Tuning a minibinder against L-dopachrome isomerase

One residue from the end of L-dopachrome isomerase sits a phenylalanine, part of an aromatic patch that also includes a second phenylalanine and two tyrosines. This protostome protein is our target, and the starting design, a 92-residue minibinder, lays its third helix across that patch and its first helix against a neighboring surface. All structures and effects on binding described here are computed predictions, not measurements.

The target sequence is: MPLFRIETNVPKSKVPDDFLKTTSKLIAKVLSKPESYCAVLIVPEQMMSFGGSTEPTGQASLMSIGQLGVAQNKVISAALFKHIEETLGIPQNRMYITFTDSPTSVVGYQGTTFHEIFG

The starting binder is: SNKEPTDDELAAAYAEIYEVADGMTEDEQGDYIKDSLKNGPKALKKFARERLKNMLIDSKFIIRSKPDTEENRKLKEKSRERYADYKKVLGL

Predicted starting complex, target first:
Amino acid sequence: MPLFRIETNVPKSKVPDDFLKTTSKLIAKVLSKPESYCAVLIVPEQMMSFGGSTEPTGQASLMSIGQLGVAQNKVISAALFKHIEETLGIPQNRMYITFTDSPTSVVGYQGTTFHEIFG
Amino acid sequence: SNKEPTDDELAAAYAEIYEVADGMTEDEQGDYIKDSLKNGPKALKKFARERLKNMLIDSKFIIRSKPDTEENRKLKEKSRERYADYKKVLGL
């Protein structure tokens, strides 16, 4: 049940038209989860800085129930940073991505939680 | 004696599972993961077990959450087969 969010100062006109589609497929691939479970949000044109500079930057987060950990996050980070640089032009040294491995009890879906759904 | 895998070995094993699985059918992925769990090095076995647990959870989700419509009938039936198989392989 992955949630990926990125906020960036990149202009909306420079976000590829297919960014949501390509990012959703990447998230599904690197987490080995069906794409139908993945949610992606981009928020462009934000007032942001990194290291005291307003050059292109971003702040991102990936939440998932499972498939996150020390080794997994290294691999997922490399894939996400490459993708973001290629699609948005943000240098890999000018953003952070946070990873959150969530218990089933803190993720709601269809009026209940994944704790109830998975038992 | 078996040594603990390094962080780099663990990262490589995780990357192998998702790269090899890319382009496989779901049945081919199940076979690959079960073979990796049985025959792989320690680092690969760890992530094969984690991957198989995730596949078990996805099967259970389909069984419990998809409506009992004709559209979903074959999918739910296949998911019950996979759930039983993966549960047995995991010793659960």
């Amino acid at each position: 049940m992955p949630l990926f969010r990125i906020e960036t100062n990149v202009p909306k006109s420079k976000v590829p038209d297919d960014f949501l589609k390509t990012t959703s497929k990447l998230i599904a691939k690197v987490l080995s989860k069906p794409e139908s479970y993945c949610a992606v949000l981009i928020v462009p044109e934000q007032m942001m800085s990194f290291g005291g500079s307003t050059e292109p930057t971003g702040q991102a987060s990936l939440m998932s129930i499972g498939q996150l950990g020390v080794a997994q996050n290294k691999v997922i980070s490399a894939a996400l940073f490459k993708h973001i640089e290629e699609t948005l032009g943000i240098p890999q040294n000018r953003m952070y991505i946070t990873f959150t491995d969530s218990p089933t009890s803190v993720v709601g879906y269809q009026g209940t939680t994944f704790h109830e759904i998975f038992g | 004696s078996n040594k603990e895998p390094t962080d780099d070995e663990l990262a490589a094993a995780y990357a192998e599972i998702y790269e090899v699985a890319d382009g496989m059918t779901e049945d081919e992925q199940g076979d690959y993961i079960k073979d990796s769990l049985k025959n792989g090095p320690k680092a690969l076995k760890k992530f094969a077990r984690e991957r198989l647990k995730n596949m078990l959870i996805d099967s259970k989700f389909i069984i419990r959450s998809k409506p009992d419509t004709e559209e979903n009938r074959k999918l739910k039936e296949k998911s019950r087969e996979r759930y039983a198989d993966y549960k047995k392989v995991l010793g659960l």

Each round mutates the parent sequence, meaning the best design so far.

Round 1 combines N54Y and R64F, which make the predicted interaction weaker than the parent's. In the binder's third helix, Asn54 rests against target Gln67, while Arg64 only brushes the target's tail. Both mutations replace a polar side chain with an aromatic ring, but the variant has no reliable modelled pose, and neither can be singled out.

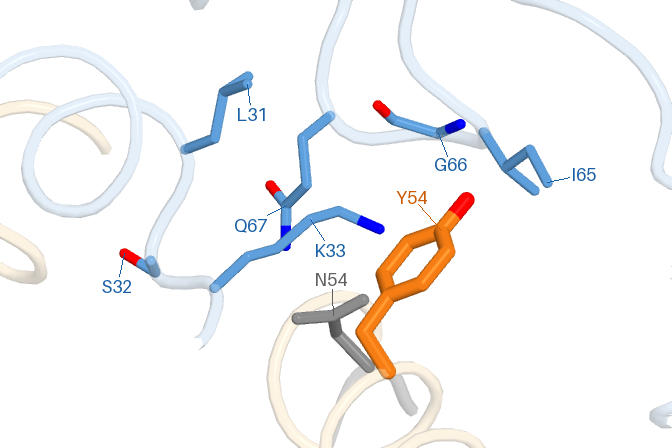
N54Y near target Ser32, Lys33 and Gln67, with the old side chain in gray, the new one in orange and target residues in blue. Here and below, any dashes link polar atoms that lie close in one sampled model; the description keeps to bonds found in a majority of the models.

Round 2 tries R51E with F61L, and the pair seems to hurt predicted binding. In the parent, binder Arg51 hydrogen bonds to the backbone of target Ser32, and binder Phe61 sits in the aromatic patch. Glutamate reverses the charge and cannot donate that bond, while leucine removes a ring. With no trustworthy pose, this round alone cannot separate the two.

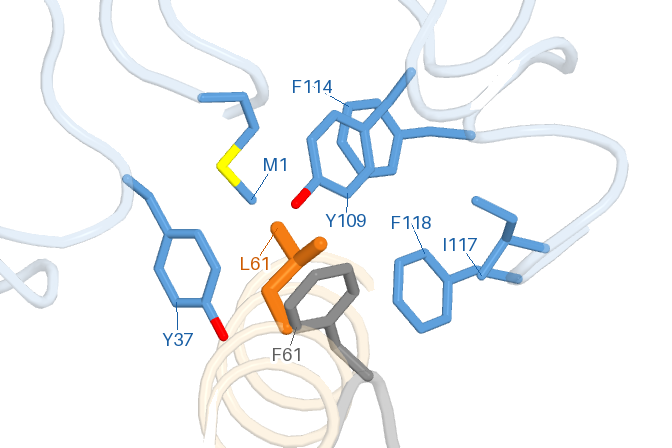
F61L among target Met1, Tyr37, Tyr109, Phe114, Ile117 and Phe118.

In round 3, predicted affinity for the N54Q variant stays about the same. The longer amide gives up contact with target Gln67 and hydrogen bonds to target Lys33, apparently an even trade. The parent sequence is kept.

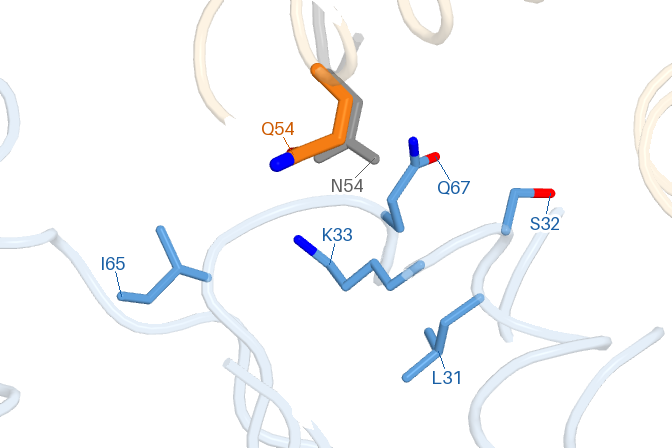
N54Q beside target Ser32, Lys33 and Gln67.

Round 4's Y86F makes the modelled interaction neither stronger nor weaker. This position in the binder's fourth helix has no lasting contact with the target in either form, which probably explains why the hydroxyl matters so little. Tyrosine stays.

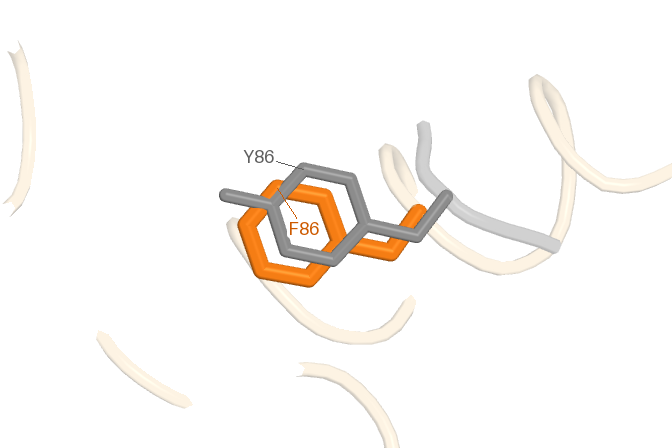
Y86F, with no target residue close enough to be drawn.

Round 5 tests F61L alone, and it seems to help predicted binding. Leucine keeps contact with target Tyr37, Phe114 and Phe118, leaves Tyr109 and Ile117, and reaches Met1. Nearby, binder Asn54 and Asp58 now touch target Lys33 and Pro34 respectively, so the smaller side chain may let the helix settle more snugly. F61L joins the parent sequence, and R51E looks like the liability in round 2.

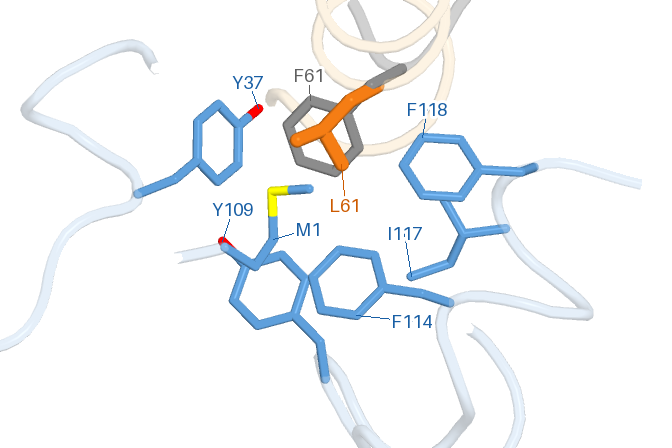
F61L with target Met1, Tyr37, Phe114 and Phe118.

In round 6, predicted affinity for I62L is essentially unchanged. Both isomers merely graze target Tyr37 from the binder's third helix, so there seems little to gain or lose. Isoleucine is retained.

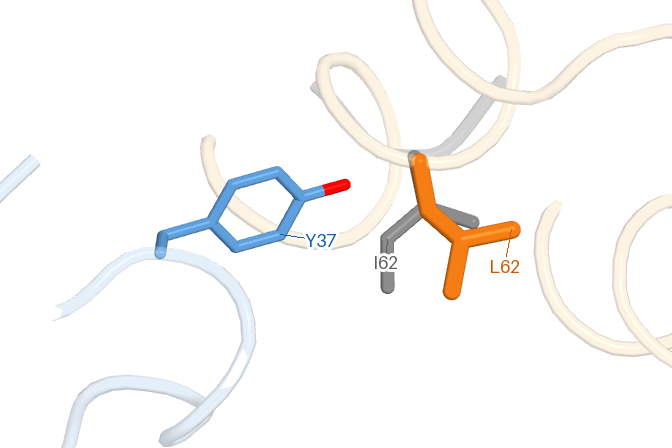
I62L next to target Tyr37.

Round 7 brings D58P, which makes the computed interaction far weaker. Binder Asp58 forms a salt bridge with target Lys33 and leans on target Pro34. Proline has no charge and lacks the backbone NH that a helix relies on, so it may distort the third helix as well, though there is no dependable pose to confirm this.

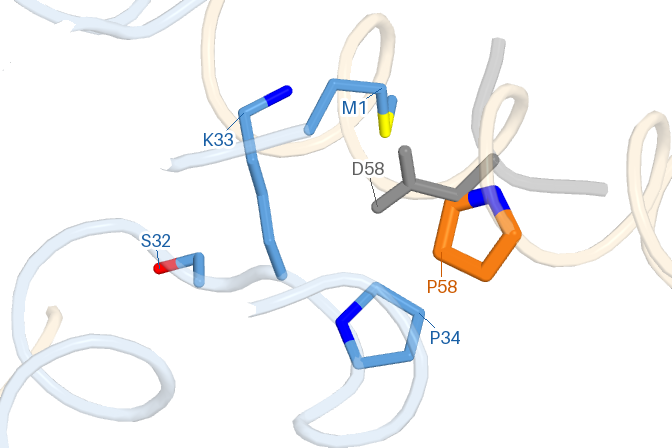
D58P near target Ser32, Lys33 and Pro34.

Round 8 tries Y14V, which seems to hurt predicted binding badly. From the binder's first helix, Tyr14 hydrogen bonds to the backbone of target Val30 and lies against target Gln72, Val75 and Ile76. The variant cannot be placed with confidence, but valine has no hydroxyl and is probably too short to fill that space.

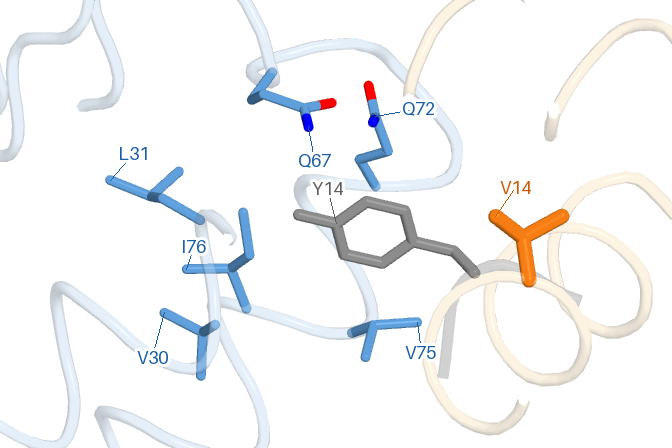
Y14V among target Val30, Gln72, Val75 and Ile76.

In round 9, predicted affinity for A11L with F47I stays about level. Binder Leu11 reaches target Lys74, while binder Ile47 loses the phenylalanine's contact with target Gln72. Binder Asp58 gains packing against target Lys33, but binder Asp8 loses its salt bridge to target Lys74, and binder Tyr14 loses its hydrogen bond to target Val30 and its contact with Ile76. The gains may offset the losses, and neither mutation is kept.

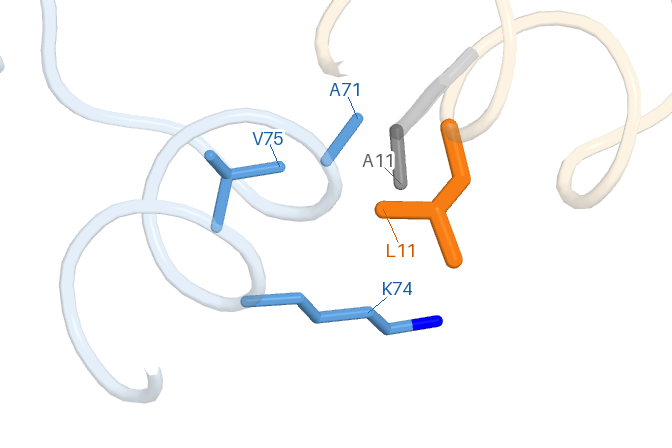
A11L beside target Ala71, Lys74 and Val75.

Round 10's I62W weakens the predicted interaction relative to the parent sequence. Binder Ile62 only skims target Tyr37, and leucine is tolerated in its place. Tryptophan may simply be too bulky for this edge of the interface, although no reliable pose shows a clash.

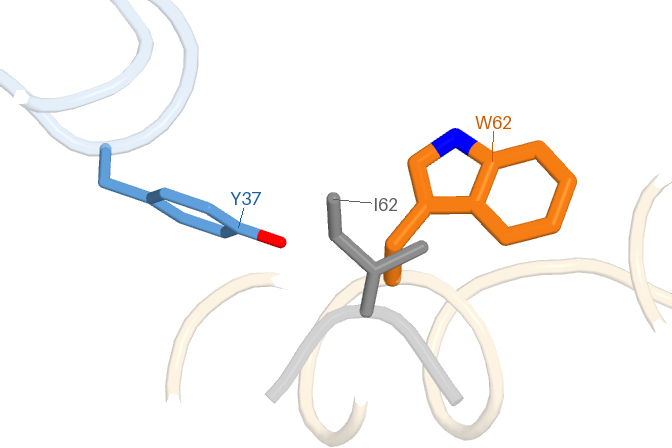
I62W next to target Tyr37.

Round 11 tests S65T, and it seems to help modelled binding. Like serine, this third-helix threonine hydrogen bonds to target Tyr37 and makes a backbone hydrogen bond with target Gln110. It also nestles against target Tyr109, Gln110 and Ile117, suggesting that the extra methyl group fills space at no cost to the polar contacts. S65T is carried forward.

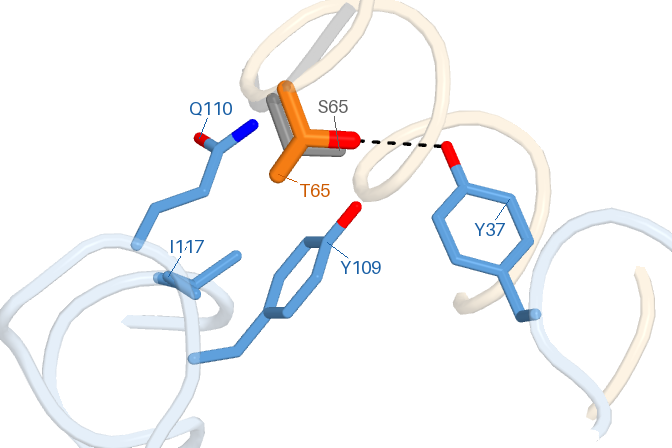
S65T with target Tyr37, Tyr109, Gln110 and Ile117.

In round 12, predicted affinity for the K60W variant goes down. Binder Lys60 lies along target Phe118 and hydrogen bonds to its backbone. Tryptophan still touches Phe118 but bonds to the backbone of target Ile117 instead, and binder Arg64 loses both its hydrogen bond and its packing there. The large ring appears to displace a useful neighbor.

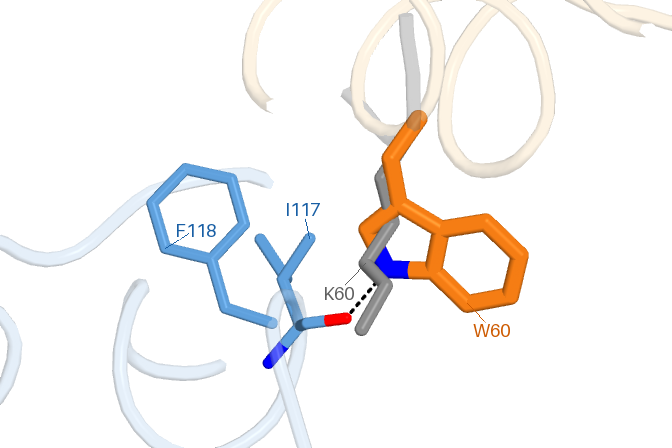
K60W beside target Ile117 and Phe118.

Round 13 pairs Y18L with I57M, making the predicted interaction far stronger. In the binder's first helix, Leu18 keeps the tyrosine's contact with target Val30 but drops Lys29 and Val75. In the third, Met57 touches target Phe118, as isoleucine does. Binder Tyr14 and Arg51 also lose packing against target Ile76 and Ser32 respectively, so the contacts do not explain the gain. Both mutations enter the parent sequence, with their separate contributions unknown.

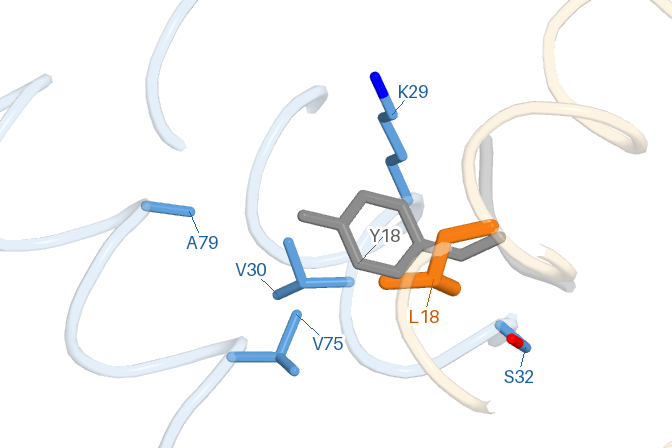
Y18L near target Lys29, Val30 and Val75.

Round 14 tries F47E with N54S, a combination that seems neutral for predicted binding. Binder Glu47 trades packing against target Ala71 and Gln72 for a hydrogen bond to Gln72. Binder Ser54 holds on to target Lys33 and Gln67 but loses a bond to the backbone of target Ser32, against which binder Arg51 packs again. These exchanges may cancel out, and the parent stands.

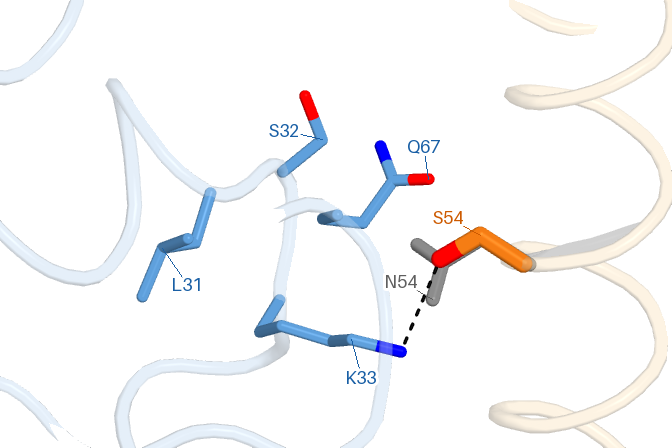
N54S with target Leu31, Ser32, Lys33 and Gln67.

In round 15, predicted affinity for L10I drops sharply. Binder Leu10 hardly meets target Ala71, whereas isoleucine rests on it and binder Phe47 loses its contact there. Binder Asp7, Tyr14 and Arg51 actually gain packing, so the contacts offer no clear explanation. Isoleucine branches closer to the backbone and might sit less comfortably in the first helix.

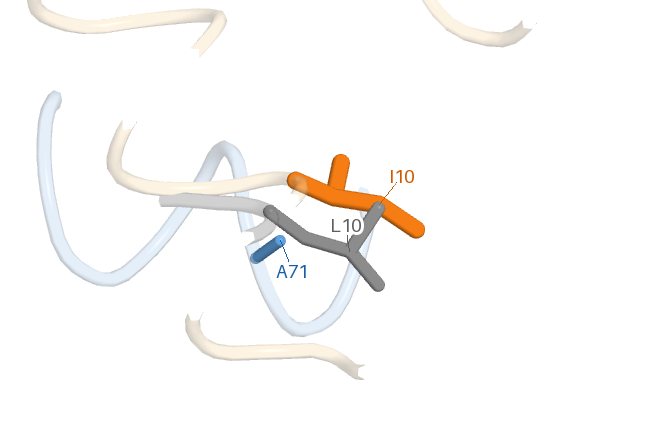
L10I next to target Ala71.

Round 16 combines F47M and D58N, which strengthen the computed interaction. Binder Met47 keeps contact with target Gln72 but not Ala71. Binder Asn58 stays against target Pro34 and adds a hydrogen bond to the backbone of target Ser32, plausibly because an amide can donate where aspartate cannot. Binder Asp7, Ala11 and Asn54 gain contacts with target Val70, Lys74 and Leu31 respectively, while binder Arg64 loses packing against target Ile117. Neither mutation can claim the credit alone, and both are kept.

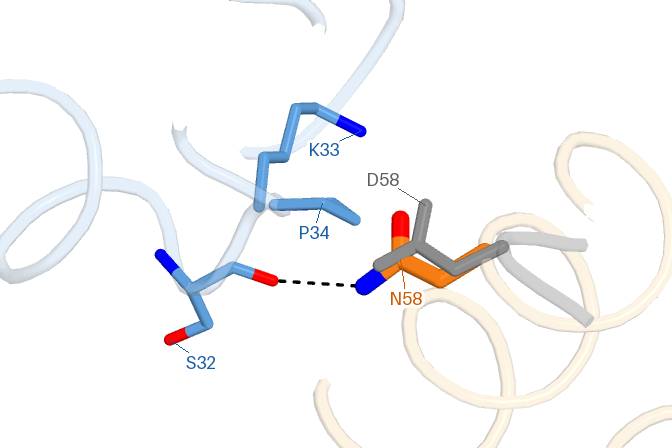
D58N beside target Ser32, Lys33 and Pro34.

The best design overall carries Y18L, F47M, I57M, D58N, F61L and S65T. It is predicted to bind far better than the start, with a confidently modelled interface.

Its sequence is: SNKEPTDDELAAAYAEILEVADGMTEDEQGDYIKDSLKNGPKALKKMARERLKNMLMNSKLIIRTKPDTEENRKLKEKSRERYADYKKVLGL

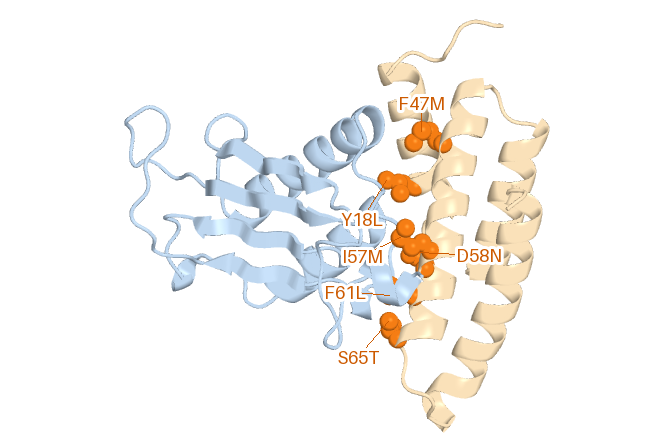
The final complex, with the target in pale blue, the binder in pale orange and side chains that differ from the start as orange spheres.

So what does this target want from a binder? Around its aromatic patch, the predictions favor moderately sized side chains: leucine over phenylalanine at binder position 61, and threonine over serine at 65. Binder Met57 covers target Ile65 and Phe118, while binder Lys60 and Arg64 hydrogen bond to the backbone of the target's tail. Along target Leu31 to Pro34, the favored design offers hydrogen bond donors from Arg51, Asn54 and Asn58.

On the binder's first helix, the predictions favor keeping Tyr14, with its ring and hydroxyl, and Leu10. Leucine at 18 meets target Val30, though its support comes only in combination with Met57. Acidic binder residues Asp8 and Asp22 pair with target Lys74 and Lys29, and binder position 47 appears to tolerate varied chemistry.

The predictions argue against proline at binder position 58, valine at 14, isoleucine at 10 and probably glutamate at 51. They also disfavor extra aromatic bulk on the third helix, whether tryptophan at 60 or 62 or rings at 54 and 64 together.